Mutating a nanobody against a bacterial ABM domain protein

The starting design is a nanobody, a single antibody domain, modelled against an ABM domain-containing protein from bacteria. Every structure and every change in binding described here is a computer prediction, and none is a measurement.

Target: MFEPIQIPGNHVMLYNVAKLKPGYTVEDAELALGEMCEVVKETYPEFYGGLVYQSAGFVSEEGSVDPSSQPEGEDHLAILTFWESFEAHERSHADEAFRDKFSVLLEYCSDTYEIGYNLLWQGQKH

Starting nanobody: QVQLQESGGGLVQAGGSLRLSCTVSGRTFNIQVLGWFRQAAGKGREFVAAMNWPDGTTYHTDSVKGRFTISKDSAKNTMYLQMNSLKPEDTAVYYCAHGAFWLWPSEAKMYLNWGQGTQVTVSS

Predicted structure:
Amino acid sequence: MFEPIQIPGNHVMLYNVAKLKPGYTVEDAELALGEMCEVVKETYPEFYGGLVYQSAGFVSEEGSVDPSSQPEGEDHLAILTFWESFEAHERSHADEAFRDKFSVLLEYCSDTYEIGYNLLWQGQKH
Amino acid sequence: QVQLQESGGGLVQAGGSLRLSCTVSGRTFNIQVLGWFRQAAGKGREFVAAMNWPDGTTYHTDSVKGRFTISKDSAKNTMYLQMNSLKPEDTAVYYCAHGAFWLWPSEAKMYLNWGQGTQVTVSS
Repeated sequence: MFEPIQIPGNHVMLYNVAKLKPGYTVEDAELALGEMCEVVKETYPEFYGGLVYQSAGFVSEEGSVDPSSQPEGEDHLAILTFWESFEAHERSHADEAFRDKFSVLLEYCSDTYEIGYNLLWQGQKH
Repeated sequence: QVQLQESGGGLVQAGGSLRLSCTVSGRTFNIQVLGWFRQAAGKGREFVAAMNWPDGTTYHTDSVKGRFTISKDSAKNTMYLQMNSLKPEDTAVYYCAHGAFWLWPSEAKMYLNWGQGTQVTVSS
């Protein structure tokens, strides 16, 4: 059973896109991500947690998701991680164990990029 | 994805100069690192130089420091490698590459996308 994620107000989010090469599966990338997550969890108390989403396609005019509208080669993972600071996140990337696991992930990817976000507010439904 | 195209290779006499270009297309936003590697016949791929793409900070391997200069033209999405005082040992296929992290600019395994390569031949 999972508890809902509640992000402390001073935490930042790192948004990563990892696009898959043809011939690789989400399972391949998830395994590599799990190994990277283990390094971070064990070593960096500033890491709060994360979410991983798979792309589902573009929203149609009716507001439903249409997976067939996704262009070829656009299958990807959206990886959201939450940290006490951008600086703490950067320190984790300098770790050689993290670099080695990340290099395995890169073998499955045709592209990756990262964007940092500050939290403006959060809420949940009662 | 990031796509890379090299140009500017050729034959040059020792002591001469050559300028390589690497044009970036496809995904051109949030590029972190562009780098130059080279591979001489019968040898492994060797790091030459790289640039932190957002801020222009550069890093060169010791054997080319002072002779090679990496630069960019942001309006043209193009990186350059100016190679001066060329030596026969600089002979190689030169590759442009896109990398994920500036902290490890010399680590080829951190590079996702590679150009086709351009031959540089330095005669004695």

Residues are numbered sequentially along each chain, not by an antibody scheme, and mutations are always in the nanobody. Its CDR3 loop lies across a helical patch of the target running from His93 to Leu106. Its N-terminus, CDR1 and the end of CDR3 meet a neighbouring target strand, from Ser110 to Ile115. Each new design is made from the running best and compared with it, beginning with this one.

What does Arg27Lys do in CDR1? Result: computed binding goes down sharply. Arg27 packs against the target's Asp111 and Tyr113, forms a salt bridge with Asp111 and hydrogen bonds to the backbone of Thr112. The lysine design has no reliable pose. Lysine keeps the charge, so the longer reach and flat, hydrogen-bonding tip of arginine probably matter.

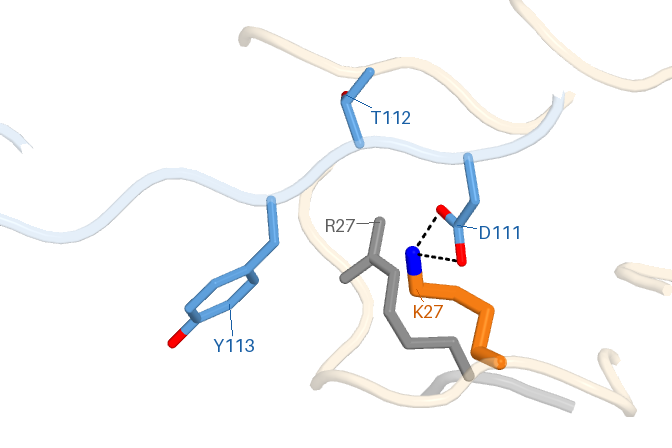
Arg27Lys beside target Asp111, Thr112 and Tyr113, with the old side chain gray, the new one orange and target residues blue. Each close-up shows one of several predicted models, with close polar atoms joined by dashes; a bond that most other predictions lack is treated as absent in the text.

How does Glu107Trp + Lys109Glu fare in CDR3? Result: computed binding goes far down, and the nanobody cannot be placed with confidence. Glu107 pairs with the target's Arg99, and Lys109 with the target's Asp100. The mutations remove both salt bridges and may bring two acids together, though their effects cannot be separated.

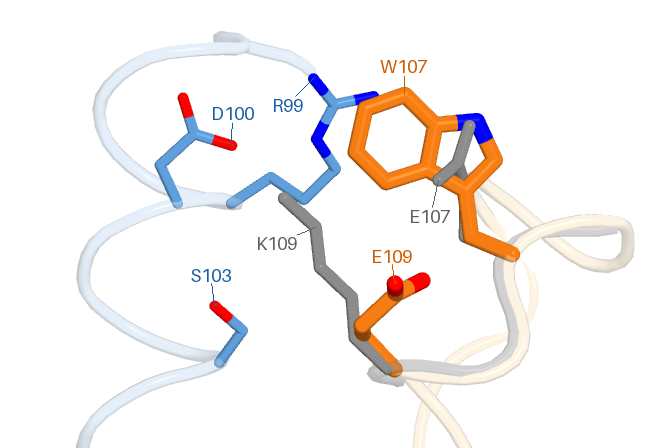
Glu107Trp + Lys109Glu laid onto the earlier pose, near target Arg99, Asp100 and Ser103.

What happens with Trp104Leu in CDR3? Result: computed binding goes down. Trp104 rests against Ala94 and Arg99 on the target's helical patch. The leucine design's pose is uncertain, but a smaller side chain plausibly covers less of the surface that the broad ring spans.

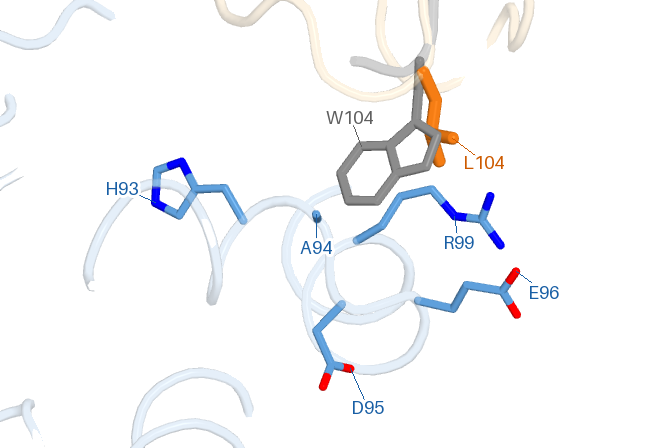
Trp104Leu laid onto the earlier pose, near target His93, Ala94, Glu96 and Arg99.

What about Asn113Gly, at the end of CDR3? Result: down goes computed binding, by a wide margin, with no dependable pose. Asn113 hydrogen bonds to the backbone of the target's Ser110. Glycine has no side chain and is more flexible, so it may cost that bond or loosen the loop.

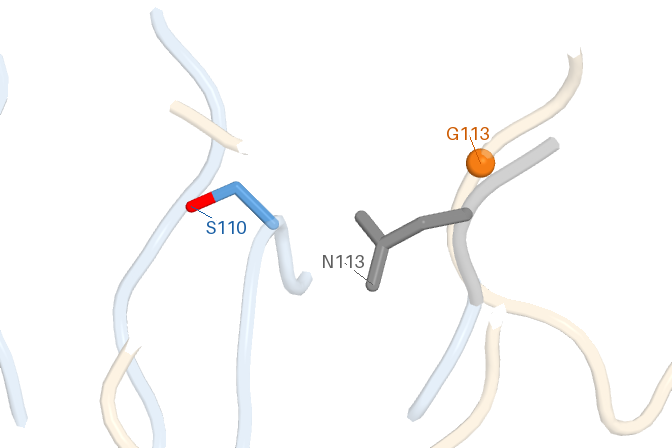
Asn113Gly beside target Ser110.

What does Ala100Val + Met110Leu do in CDR3? Result: computed binding goes up, and this becomes the running best. Val100 keeps alanine's contact with the target's Phe102 and also reaches Leu106. Leu110 lies against the target's Arg99 and Ser103 but gives up methionine's contact with Phe102. The nanobody's Asn30 loses a hydrogen bond to the backbone of target Glu114. Fuller coverage of the hydrophobic patch may explain the gain, but neither mutation can be credited alone.

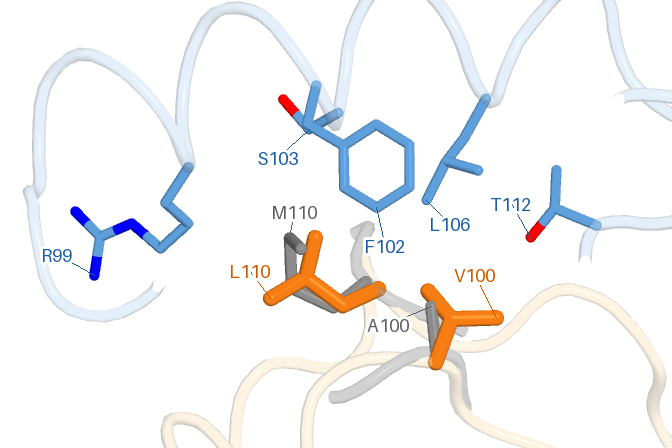
Ala100Val + Met110Leu against target Arg99, Phe102, Ser103 and Leu106.

How does Asn30Asp + Val100Ser turn out? Result: computed binding goes down steeply, leaving no trustworthy pose. In the running best, Asn30 touches the target's Ile115, and Val100 covers its Phe102 and Leu106. Serine is a poor chemical match for that greasy pair, and the aspartate may be repelled by target Glu114. Either could contribute.

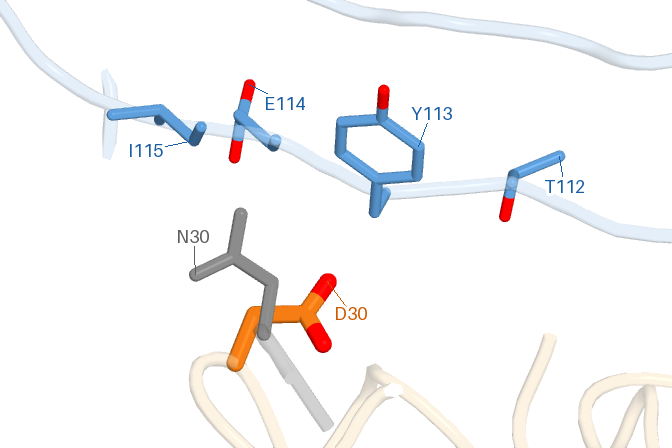
Asn30Asp near target Thr112, Tyr113, Glu114 and Ile115.

What comes of Phe29Tyr + Glu107Ile? Result: the design goes well down in computed binding, and its placement is unclear. Phe29 in CDR1 packs against the target's Tyr113, and tyrosine adds a hydroxyl that may not fit. Isoleucine cannot reproduce the salt bridge from Glu107 to the target's Arg99.

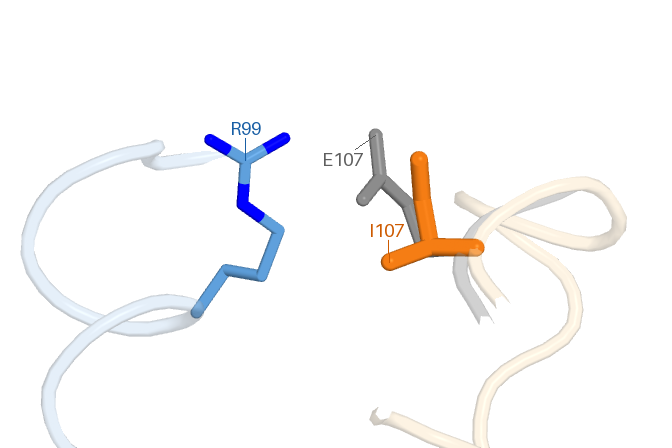
Glu107Ile laid onto the earlier pose, near target Arg99.

What about Phe29Met + Val100Thr + Phe101Asp + Glu107Trp? Result: computed binding goes down heavily, without a credible pose. Phe101 nestles among the target's His93, Phe98, Arg99 and Phe102, where aspartate would bring a charge into largely aromatic surroundings. That is one possible cause, since the design also makes position 100 more polar and removes the Phe29 ring and the Glu107 charge.

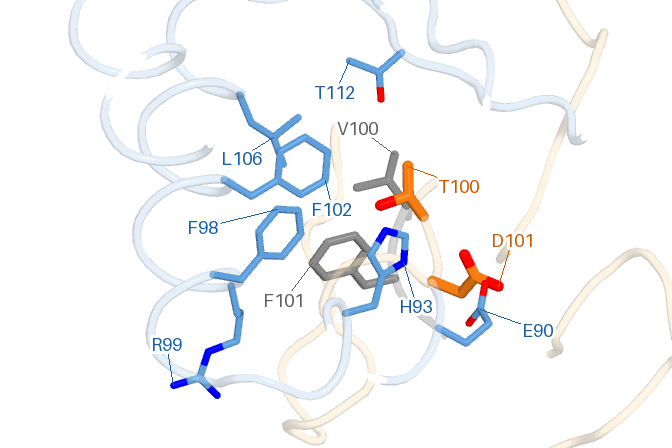
Val100Thr + Phe101Asp laid onto the earlier pose, near target His93, Phe98, Phe102 and Leu106.

What does Gln32Lys do in CDR1? Result: computed binding goes up, making this the running best. Gln32 only grazes the target's Glu114, while lysine forms a salt bridge with it, the likely source of the gain. The nanobody's Asn30 also regains its bond to that residue's backbone, and its Leu112 picks up target Cys109.

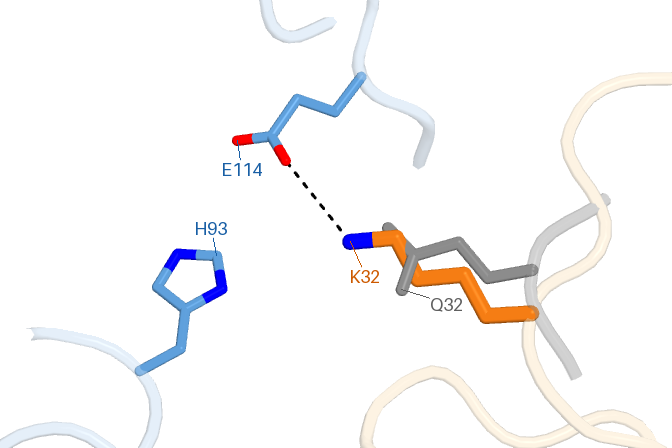
Gln32Lys near target His93 and Glu114.

How does Arg27Leu + Asn30Ser + Leu103Phe + Asn113Asp fare? Result: computed binding goes a long way down, and no firm pose emerges. Arg27, Asn30 and Asn113 all hydrogen bond to the backbone of the target strand, and all are replaced together. Leu103, which sits on the target's Ala94, also gets bulkier. Losing arginine alone could be enough, judging by Arg27Lys.

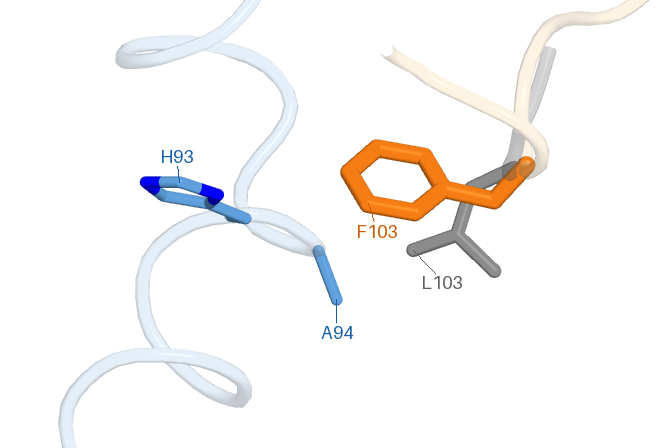
Leu103Phe laid onto the earlier pose, near target His93 and Ala94.

What happens with Leu103Val + Ser106Asp + Lys109Arg + Leu112Ile in CDR3? Result: up goes computed binding, and all four are carried forward. Val103 touches the target's His93 as well as Ala94, and neighbouring Trp104 gains a hydrogen bond to the His93 backbone. Arg109, like lysine, pairs with target Asp100 while lying near the positive Arg99. Ile112 trades target Leu106 for Ser110, and position 106 has no steady contact before or after. The nanobody's Asn30 loses its backbone bond and its Phe101 leaves target Arg99. A better seated loop is plausible, but no single mutation is isolated.

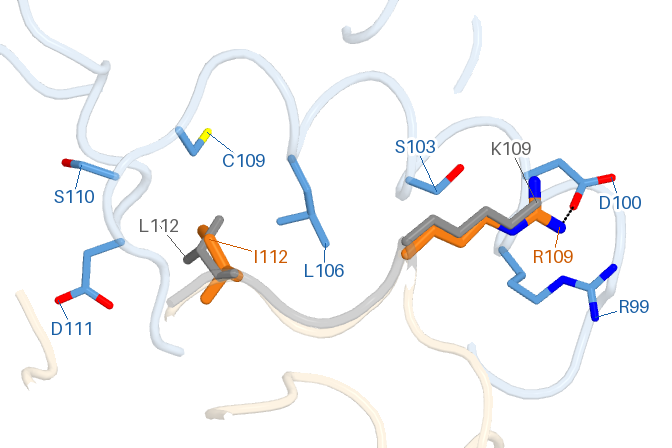
Lys109Arg + Leu112Ile near target Arg99, Asp100, Ser103, Leu106, Ser110 and Asp111.

What does Arg27Val + His98Tyr do? Result: computed binding goes down markedly. Tyr98 in CDR3 hydrogen bonds to the target's Asp111, which histidine only brushes. Val27, however, hardly reaches Asp111 and loses the rest of arginine's contacts, and the nanobody's Lys32 parts from target Glu114. The new bond, and extra packing by the nanobody's Phe29, apparently cannot make up for these losses.

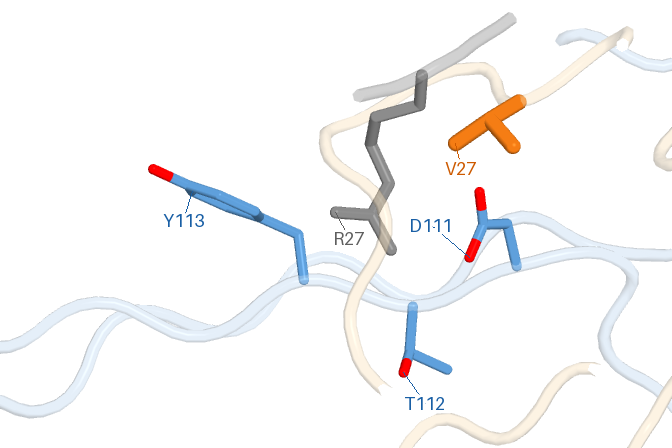
Arg27Val beside target Asp111, Thr112 and Tyr113.

What comes of Phe29Pro + Val100Asp + Trp104Arg + Ile112Gly? Result: computed binding goes down greatly, and the pose is unresolved. Four hydrophobic side chains that pack on the target are replaced. Aspartate would face the target's Phe102 and Leu106, arginine would approach its Arg99, and proline and glycine could alter the loops. The blame cannot be divided.

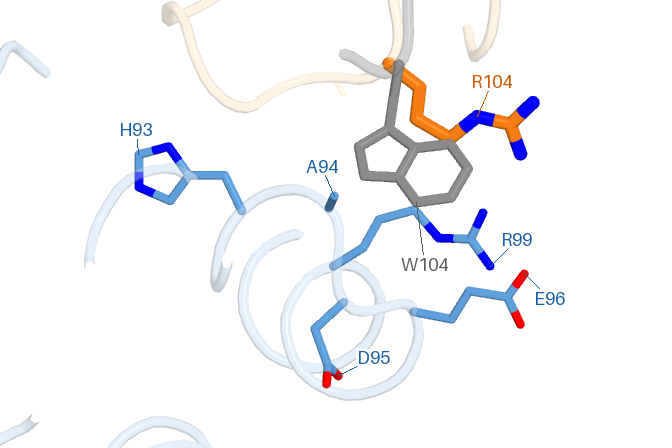
Trp104Arg laid onto the earlier pose, near target His93, Ala94, Glu96 and Arg99.

What about Val103Ala? Result: computed binding holds about level, and the running best keeps valine. Alanine still touches the target's Ala94 but no longer His93, suggesting that this extra contact counts for little.

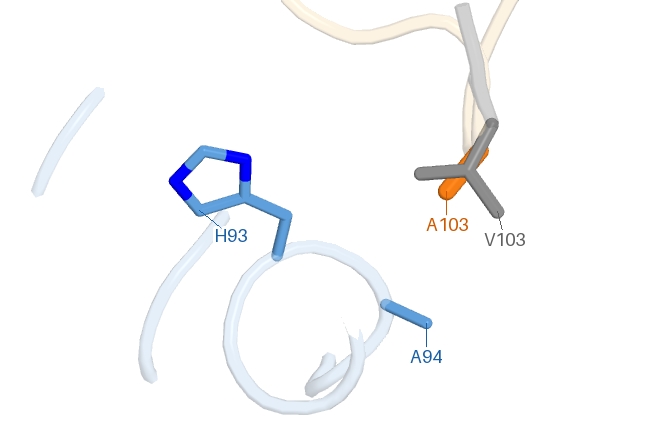
Val103Ala beside target His93 and Ala94.

How does Lys32Asn + Phe101Leu + Val103Trp + Arg109Thr turn out? Result: the step is far down in computed binding. Asn32 and Thr109 give up the salt bridges to the target's Glu114 and Asp100. Leu101 loses target Phe98, while Trp103 adds packing and a backbone hydrogen bond at target Glu90. The lost charge pairs are reasonable suspects, though not tested separately.

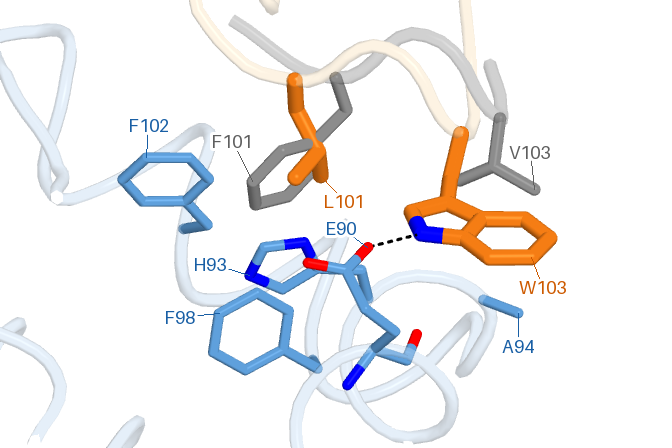
Phe101Leu + Val103Trp near target Glu90, His93, Ala94, Phe98 and Phe102.

What does Phe101Leu do alone? Result: computed binding goes up, and the leucine joins the running best. It keeps the target's His93 and Phe102 but loses Phe98, while the nanobody's Ile112 shifts from target Cys109 and Ser110 to Leu106. These contacts do not clearly explain the gain. It does suggest that the previous design's drop involved its other mutations.

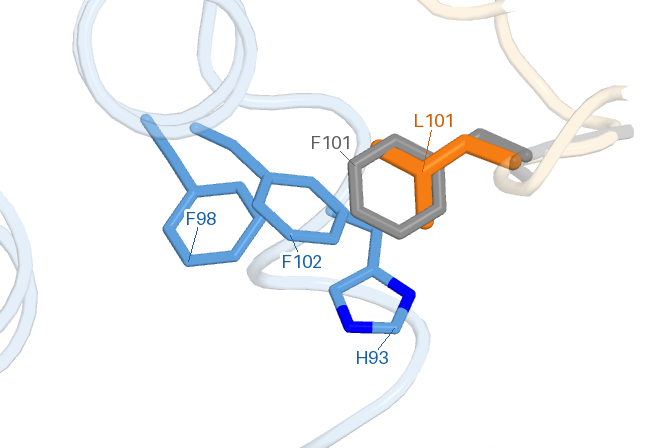
Phe101Leu beside target His93, Phe98 and Phe102.

What happens with Trp104Asp? Result: computed binding goes down. Aspartate forms a salt bridge with the target's Arg99, but gives up tryptophan's packing on Ala94 and Glu96 and its bond to the His93 backbone. Other contacts rearrange, with the nanobody's Leu110 leaving target Arg99 and Ser103. As with Trp104Leu, the large ring seems hard to replace.

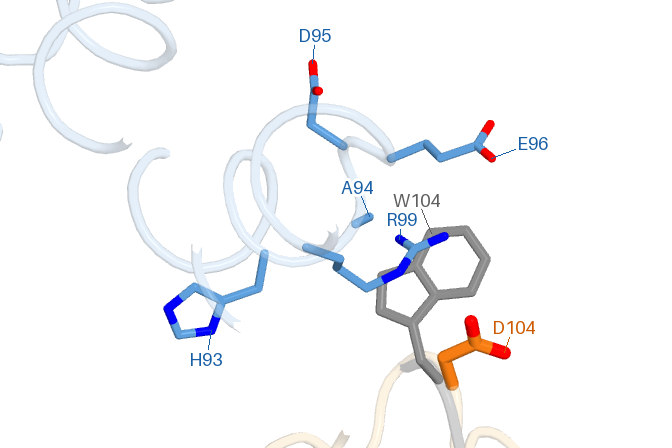
Trp104Asp near target His93, Ala94, Glu96 and Arg99.

How does His98Asn + Leu101Met + Arg109His + Leu110Asn fare? Result: computed binding goes down sharply, with no convincing pose. Arg109 bonds to the target's Asp100 and Ser103, and the shorter, mostly neutral histidine is unlikely to do the same. Asparagine makes the packing position 110 polar. Either may matter, as may the changes at 98 and 101.

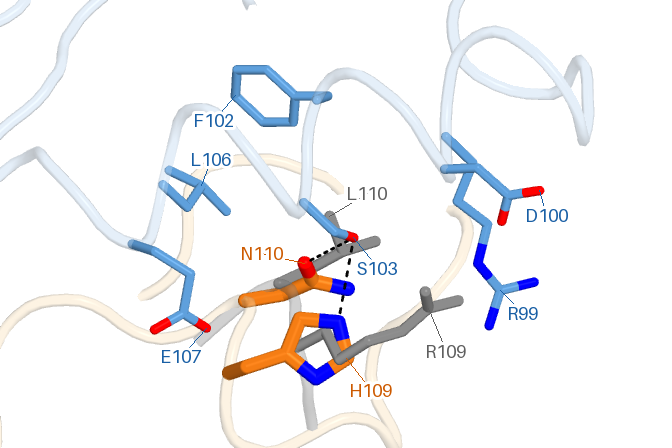
Arg109His + Leu110Asn near target Arg99, Asp100, Phe102, Ser103 and Leu106.

The best design overall carries Gln32Lys + Ala100Val + Phe101Leu + Leu103Val + Ser106Asp + Lys109Arg + Met110Leu + Leu112Ile. Its computed binding is far above that of the start, and its interface is predicted with confidence.

Final nanobody: QVQLQESGGGLVQAGGSLRLSCTVSGRTFNIKVLGWFRQAAGKGREFVAAMNWPDGTTYHTDSVKGRFTISKDSAKNTMYLQMNSLKPEDTAVYYCAHGVLWVWPDEARLYINWGQGTQVTVSS

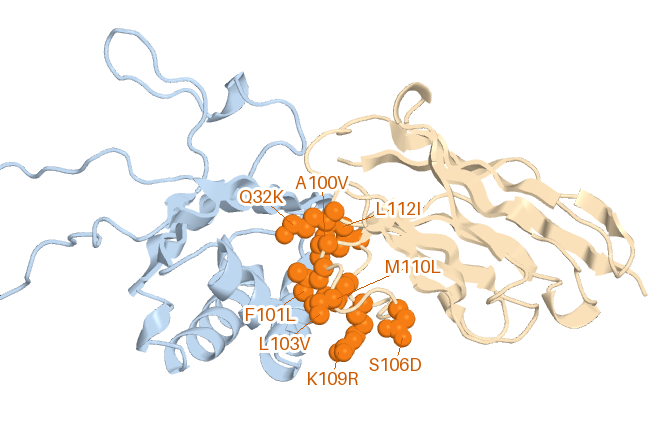
The final complex, with the target pale blue, the nanobody pale orange and side chains that differ from the start as orange spheres.

Along the target's strand, the predictions favor positive charges and backbone hydrogen bonds: nanobody Arg27 at target Asp111 and Thr112, Lys32 at target Glu114, and Asn113 at target Ser110. On the helical patch, they favor tryptophan at nanobody position 104, over target Ala94 and Arg99, and leucine at 101, against target His93 and Phe102. A small side chain suffices at nanobody position 103.

With less certainty, because these positions change only in combinations, the predictions favor nanobody Val100, Leu110 and Ile112 for hydrophobic packing, Phe29 against target Tyr113, and a positive residue at 109 facing target Asp100. They disfavor replacing the nanobody's Arg27, even with lysine, shrinking its Trp104 or turning its Asn113 into glycine. Designs that put polar side chains against target Phe102 and Leu106, or give up existing salt bridges, also do poorly in the predictions.